A phenylalanine stood out from the middle of the site, on a helical surface that was charged toward one end and lined with small and greasy side chains toward the other. The site belonged to a transmembrane protein from Pseudomonas, and the design set against it was a 69-residue minibinder with two helices.

Target sequence: MAEEQHRIDQLIYRSHDEDTKLDYFILGATLAICAYLAQTNPYGELGINKETFLLGSLLVFASSAIYGFKRLEAKLILMYDNAKALQIRDPDTRRRKLNELNGRSIERITRLYRIRNRLLFAGLACYLATKVWAAYQNNGWIPVH

Starting binder: LLEEYEALEEEMKKLEEEYEKYYDKFMNDPDYAEYYFFAIVHLAIAMEKLREKMNKVLMKLMIEAAQSQ

Here is the predicted structure of the unmutated complex.
């Protein structure tokens, strides 16, 4: 009983560390991809061409990184606000403030998570489309398939 | 449930090790950078999906612990 509860408590703390570590991994991957795209982008004339869509893919990945950073920021602000709210001496006011903070922050953190992931998938799809487009454009025609 | 979460956690550690390997190769091997780019994105997506599954198992574990009290 006490050993099982202790394992569960340790697992909960470890899970928070693992979730934050994953957030940093995703941000690091997205930033590395942004650096690669910025380095290899031909930066041709803007228009209806693969160079414009490749730049668009870079901007989509950059947007994903921004929302990933905002999620990490929101988690840090929540920790700070909870620590500040715990210093409130009135127990009723303290409880009310903590409930308010956790409700709003959890919704924001979840929304930022979904937006980041949607942008990441959109960026990947856009990049793949530009690679396929570039292959067919180099042949001087667009495949019918 | 606790054993299931720990098994998923081990699988996640394996994915994280592969991620770090391909991330290092992406940064240090420009000849195959595009291949490592796709590998990194694929691993990130797989890790996100595994994390969602782990969170569901964790939620069930916490609910069972609360009901035991």
């Amino acid at each position: 009983m006490a050993e099982e509860q202790h394992r569960i408590d340790q697992l909960i703390y470890r899970s928070h560390d693992e979730d934050t570590k994953l957030d940093y991994f995703i941000l690091g991957a997205t930033l590395a991809i942004c650096a690669y795209l910025a380095q290899t982008n031909p930066y041709g004339e803007l228009g209806i061409n693969k160079e414009t869509f490749l730049l668009g893919s870079l901007l989509v990945f950059a947007s994903s990184a921004i929302y990933g950073f905002k999620r990490l920021e929101a988690k840090l602000i929540l920790m700070y606000d909870n620590a500040k709210a715990l210093q409130i001496r009135d127990p009723d006011t303290r409880r009310r403030k903590l409930n308010e903070l956790n409700g709003r922050s959890i919704e924001r953190i979840t929304r930022l998570y979904r937006i980041r992931n949607r942008l990441l998938f959109a960026g990947l799809a856009c990049y793949l489309a530009t690679k396929v487009w570039a292959a067919y454009q180099n042949n001087g025609w667009i495949p019918v398939h | 449930l606790l054993e299931e979460y720990e098994a998923l956690e081990e699988e996640m550690k394996k994915l994280e090790e592969e991620y770090e390997k391909y991330y290092d190769k992406f940064m240090n091997d420009p000849d195959y950078a595009e291949y490592y780019f796709f590998a990194i994105v694929h691993l990130a997506i797989a890790m996100e999906k595994l994390r969602e599954k782990m969170n569901k198992v964790l939620m069930k574990l916490m609910i069972e612990a609360a009901q035991s009290q």

Nothing here was measured: the structures were predicted, and each outcome came from comparing one computed interface with another. Every round mutated the best binder so far, called the parent.

The phenylalanine was the target's F25, and in the starting model the binder surrounded it with E16, Y19 and E20 from the first helix and M47 from the second. To one side, the binder's E6, E9 and R51 paired with the target's R7, R14 and E18. To the other, the binder's aromatic residues lay along the target's G28, A29, A32, I33 and Y36, and against a later helical segment bearing L124 and Y127.

Round 1 combined E9A, F37Y and I45V, and predicted affinity decreased. In the parent, E9 formed a salt bridge with the target's R14, F37 nestled among the target's I33, Y36, F61 and Y127, and I45 leaned on the target's F121. The mutations removed a charge, put a hydroxyl into a largely nonpolar pocket and shortened a hydrophobic side chain. Any of these could have mattered, and the variant could not be placed reliably enough to show new contacts.

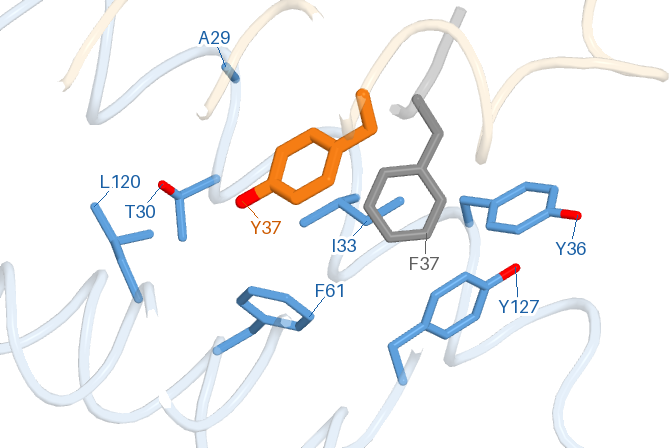
F37Y beside the target's I33, Y36, F61 and Y127, with the old side chain in gray, the new one in orange and target residues in blue. Dashes in these pictures mark polar contacts in a single prediction; only those that persist from model to model count as bonds in the text.

Y23H, alone in round 2, was predicted to be deleterious. The tyrosine, on the first helix, had covered the target's G28 and A32 and hydrogen-bonded to the backbone of G28. Glycine and alanine leave a shallow stretch of helix that a broad ring can lie against. Histidine is smaller and more polar, so it probably covered that stretch less well, though the model gave no dependable arrangement to check.

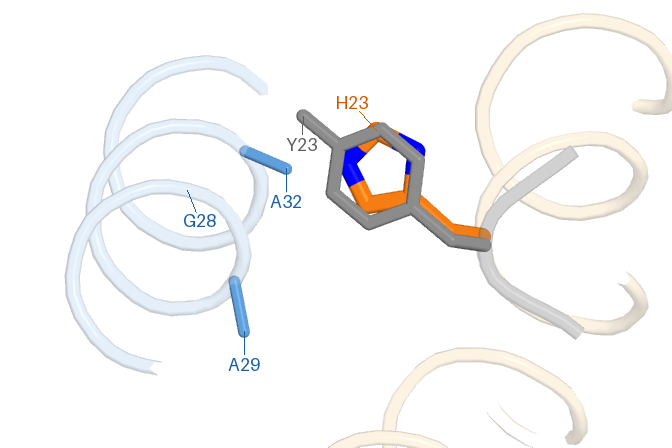
Y23H with the target's G28, A29 and A32.

With E34D and R51Q in round 3, the design was expected to be a weaker binder. E34, near the start of the second helix, had reached the target's Y127 with a hydrogen bond and K131 with a salt bridge. Farther along, R51 had engaged the target's S15, E18 and L22. Aspartate keeps the charge with less reach, while glutamine can hydrogen-bond but cannot form a salt bridge. The binding mode became uncertain, and the two effects could not be separated.

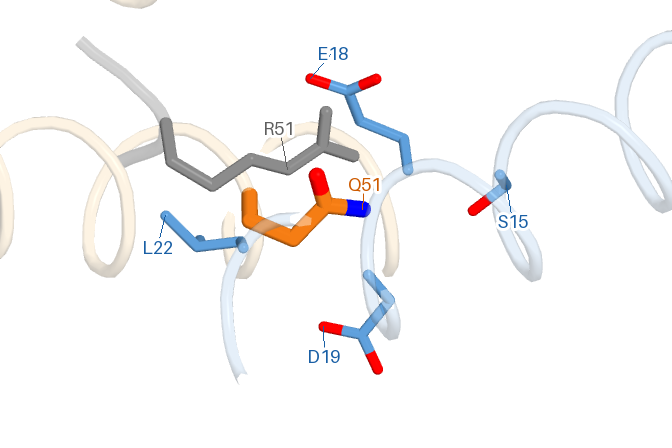
R51Q with the target's S15, E18, D19 and L22.

Round 4 brought I40L, R51H and L61I, which together were predicted to be neutral. The histidine gave up arginine's hydrogen bond and salt bridge but rested against the target's S15, E18, D19 and L22, and the binder's N55 picked up a hydrogen bond to S15. L40 mostly withdrew from the target's A29, while I61 found the target's I8. Gains and losses may have cancelled, and the R51 salt bridge was evidently dispensable in this company. The parent was kept.

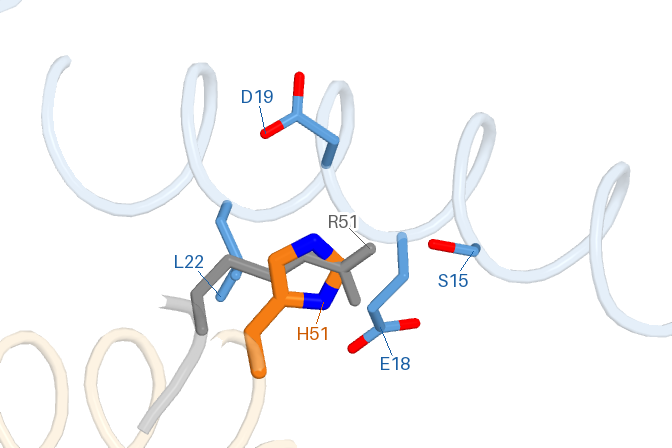
R51H with the target's S15, E18, D19 and L22.

The predicted effect of E34L and M47I in round 5 was negative. Leucine could make neither of the polar bonds that E34 had made with the target's Y127 and K131. M47 had lain against the target's L22 and F25, and isoleucine, which branches close to the backbone, may have fitted there less easily than flexible methionine. With no trustworthy model of the complex, both explanations remained conjecture.

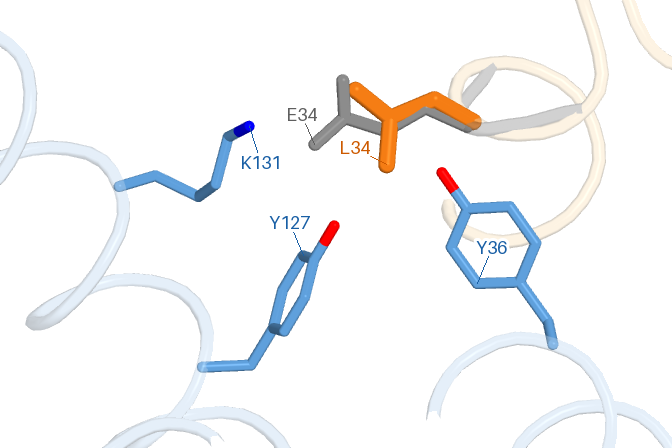
E34L, superimposed on the parent's pose, with the target's Y36, Y127 and K131.

Round 6 tried E9R, E34K and E52N, and the variant was predicted to bind more weakly. E9 and E34 had been paired with the target's R14 and K131, so reversing their charges plausibly turned attraction into repulsion. E52 had hydrogen-bonded to the target's Y113, which a shorter asparagine might not reach. Where this binder would sit was left unresolved.

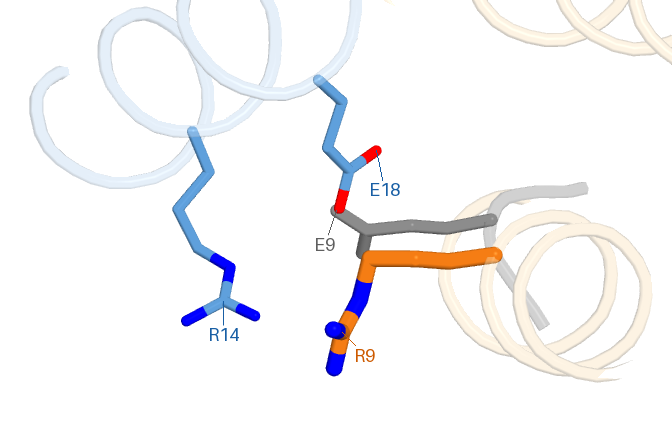
E9R with the target's R14 and E18.

Predicted affinity fell with E48K, the only mutation in round 7. Midway along the second helix, E48 had touched the target's I26, hydrogen-bonded to Y113 and formed a salt bridge with R116. No reliable placement emerged for the lysine variant. A positive charge close to the target's R116 was a likely liability, but this did not show that the position required an acid.

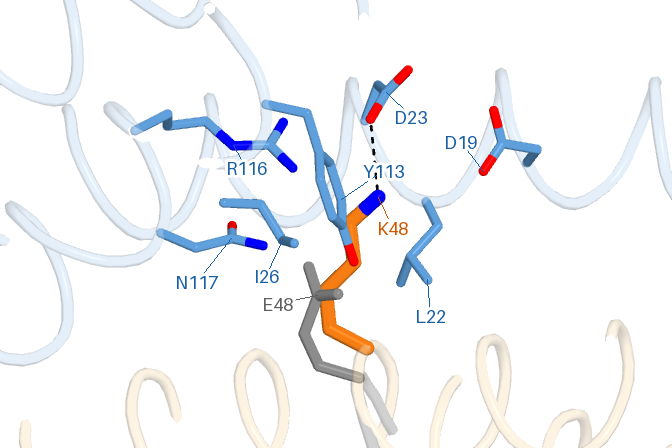
E48K with the target's L22, I26, Y113, R116 and N117.

In round 8, E9M and F26Y gave what was expected to be a weaker binder. Methionine removed the charge that had paired with the target's R14. F26, late in the first helix, had rested on the target's A32 and Y36, where an added hydroxyl might have lacked room or a partner. The complex was too uncertain to say which mattered more.

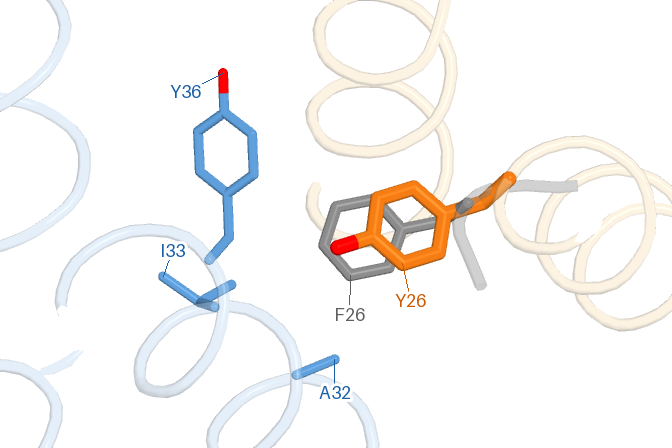
F26Y with the target's A32, I33 and Y36.

Round 9 made the single mutation Y23T, and its predicted effect was negative. Threonine keeps a hydroxyl but is far too short to span the target's G28 and A32 as tyrosine had. Like the histidine variant, it had no convincing position on the target. The two results suggested that this shallow surface needed a large ring.

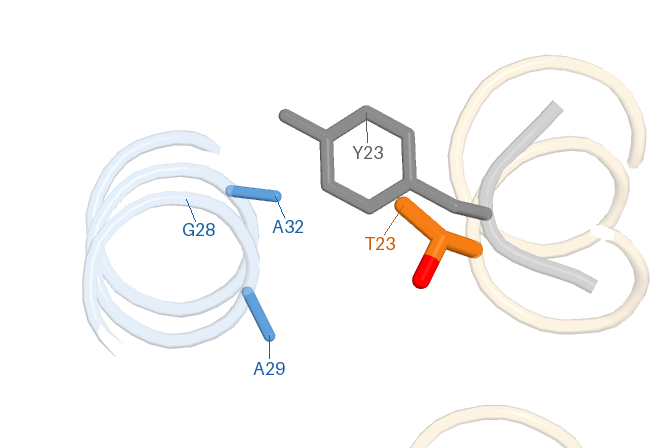
Y23T with the target's G28, A29 and A32.

A44L followed in round 10, and predicted affinity increased greatly. The alanine, in the middle of the second helix, had only grazed the target's I26, whereas leucine pressed against both F25 and I26. It probably filled a gap and shielded those greasy side chains from water. Nearby, the binder's F26 gained the target's I33 and F37 gained L124, although I40 lost contact with A29. Because the mutation came alone, the gain could be credited to it, and this variant became the parent.

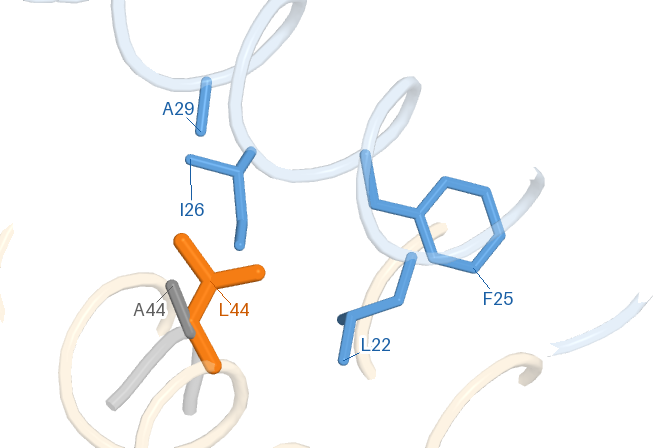
A44L with the target's L22, F25, I26 and A29.

Round 11 paired L2E with A65H, and the design was predicted to bind more tightly. These positions lay at the two ends of the binder chain, both facing the start of the target. E2 traded leucine's contact with the target's L11 for a salt bridge with R7. Where alanine had scarcely reached the target's I8, H65 lay against E4, Q5 and I8 and hydrogen-bonded to E4 and Q5. Either change could have helped secure this end of the interface, and both were carried forward.

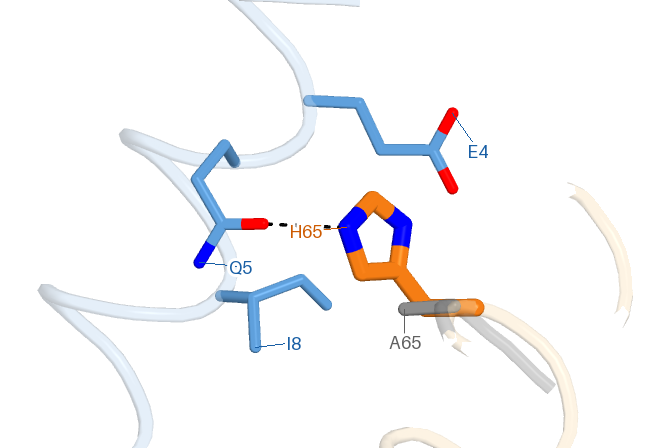
A65H with the target's E4, Q5 and I8.

M27Y, E34G and E48I, in round 12, were predicted to be strongly deleterious. Y27 made fuller contact with the target's A32, but the binder's Y23 lost its hold on neighboring G28. G34 forfeited the bonds to the target's Y127 and K131, and glycine also tends to loosen a helix. I48 exchanged the bonds to the target's Y113 and R116 for contact with I26 and N117. With so much altered, no single mutation could be blamed.

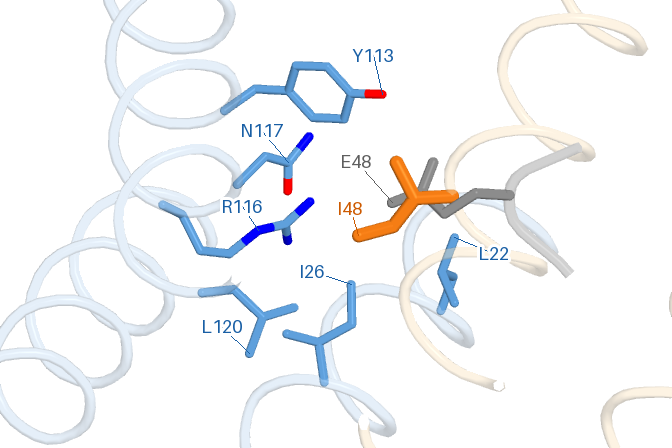
E48I with the target's L22, I26, Y113, R116 and N117.

Predicted affinity dropped sharply in round 13, with Y5K and F37L. Early in the first helix, Y5 had rested on the target's L11, and lysine would bring a positive charge toward a segment carrying R7 and R14. F37 had filled the space among the target's I33, Y36, L124 and Y127, which leucine might occupy less fully. These were inferences from the parent, since the variant had no well-defined binding mode.

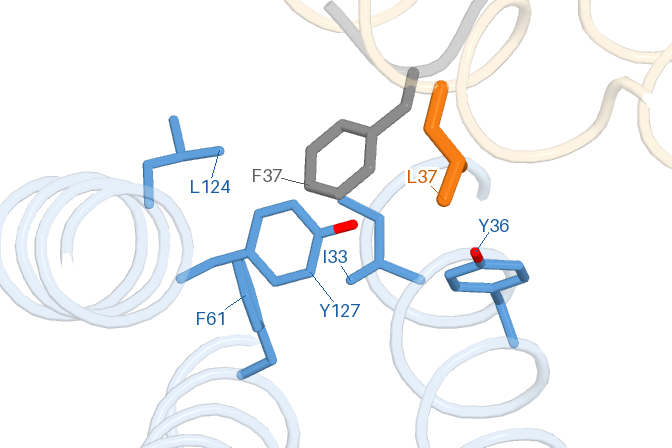
F37L with the target's I33, Y36, L124 and Y127.

Round 14 introduced E9H, L44P and L58R, and the result was expected to be a much weaker binder. Proline was the obvious suspect, because it disrupts a helix and here replaced the leucine lying on the target's F25 and I26. However, H9 also gave up the acid facing the target's R14, and R58 put a charge where leucine had met the target's I12. The model offered no firm arrangement to distinguish them.

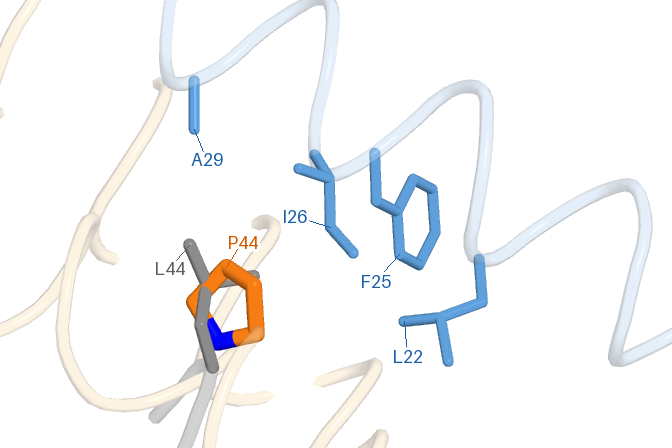
L44P with the target's L22, F25, I26 and A29.

Y23Q, M47K and H65S had a large negative predicted effect in round 15. Glutamine removed the ring over the target's G28 and A32, lysine placed a charge by L22 and F25, and serine offered far less surface to E4, Q5 and I8. Each plausibly weakened a different part of the interface, although the new contacts could not be established.

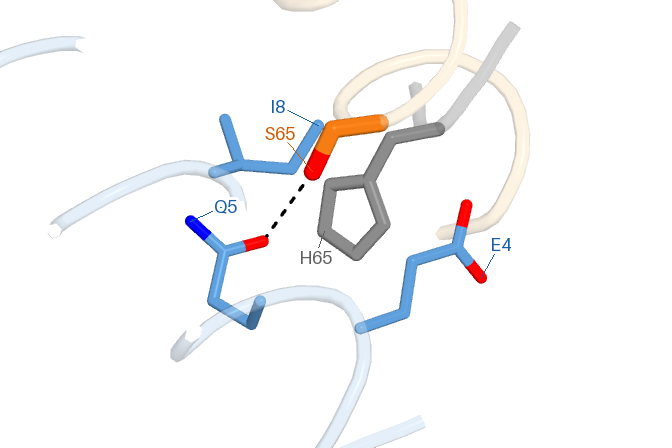
H65S with the target's E4, Q5 and I8.

In round 16, F37M, I45R and E48I were together predicted to be beneficial. M37 kept contact with the target's I33, Y36 and Y127 but not L124. R45 still lay on the target's F121, as arginine can through its long carbon chain and flat tip. I48 gave up the bonds to the target's Y113 and R116 and settled against I26 and F121, perhaps extending the hydrophobic patch around the binder's L44. Elsewhere, the binder's Y5 gained hydrogen bonds to the target's S15 and E18, and Y23 lost its bond to the G28 backbone.

All three mutations entered the parent, with none individually credited. E48I had also appeared in round 12, so the opposite outcomes depended on its companions.

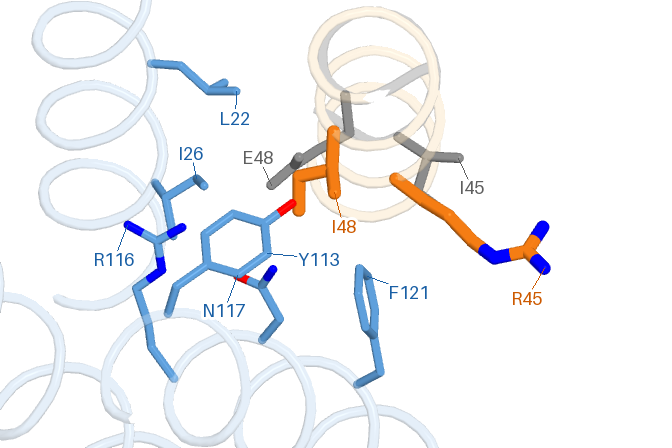
E48I and I45R with the target's I26, Y113, R116 and F121.

Round 17 tested E2I, E34H and M37L, and the design was predicted to bind more weakly. I2 touched the target's R7 and L11 but had no salt bridge. H34 stayed against the target's Y127 while losing both the hydrogen bond to it and the salt bridge with K131. L37 met the same target residues as methionine had. The lost polar bonds offered the simplest explanation, though the binder's I48 also slipped off the target's F121.

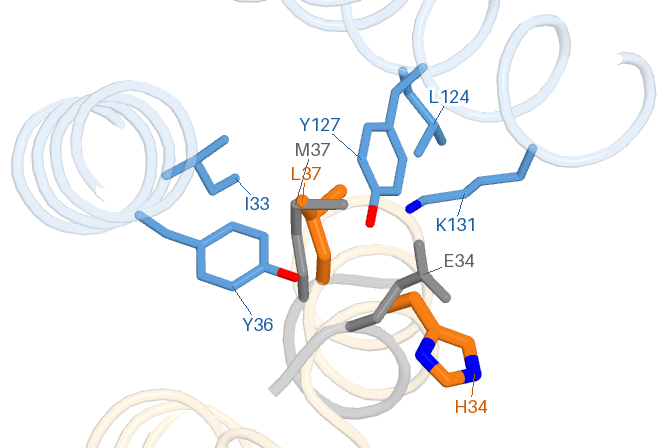
M37L and E34H with the target's I33, Y36, Y127 and K131.

H65F, in round 18, left predicted affinity essentially unchanged. Phenylalanine covered the target's E4, Q5 and I8 as histidine had, without the hydrogen bonds. Ring contact may have mattered more than those bonds, or extra hydrophobic surface may have made up for them. The parent kept its histidine.

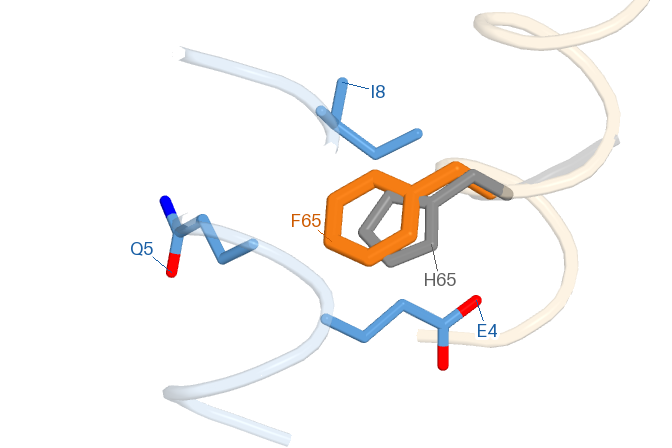
H65F with the target's E4, Q5 and I8.

The best design overall came from round 16 and carried L2E, F37M, A44L, I45R, E48I and A65H. Its interface was modelled with confidence, and it was expected to be a much stronger binder than the starting design.

Final binder: LEEEYEALEEEMKKLEEEYEKYYDKFMNDPDYAEYYMFAIVHLLRAMIKLREKMNKVLMKLMIEHAQSQ

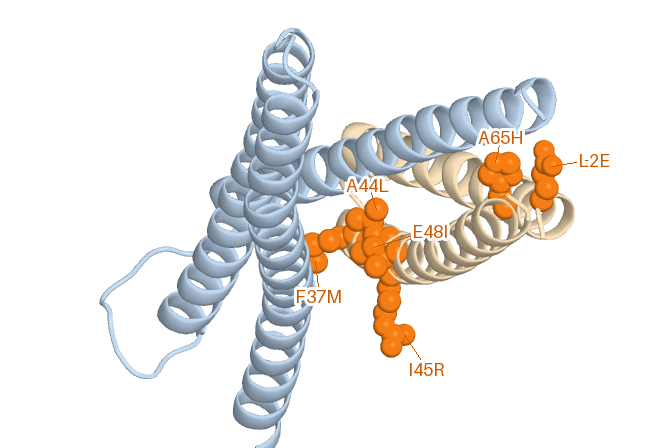
The final complex, with the target in pale blue, the binder in pale orange and the side chains that differ from the start as orange spheres.

Above all, the predictions favored hydrophobic coverage of the target's L22, F25 and I26. Leucine at binder position 44 had the clearest support, flanked in the best design by M47 and I48. They also favored tyrosine at binder position 23, over the target's G28 and A32, where both histidine and threonine lowered predicted affinity. Methionine at binder position 37 and arginine at 45 suited the target's I33/Y36/Y127 pocket and F121, respectively, though only as part of a combination.

Toward the edges, the predictions favored glutamates at binder positions 2, 9 and 34, facing the target's R7, R14 and K131. Every variant that replaced one of them fared worse, but always alongside other mutations. Binder position 65 accepted either histidine or phenylalanine against the target's E4, Q5 and I8. The changes to avoid were a smaller side chain at binder position 23, lysine at 48 near the target's R116 and, on less direct evidence, proline or glycine in the second helix and lysine or arginine at binder positions 47 and 58.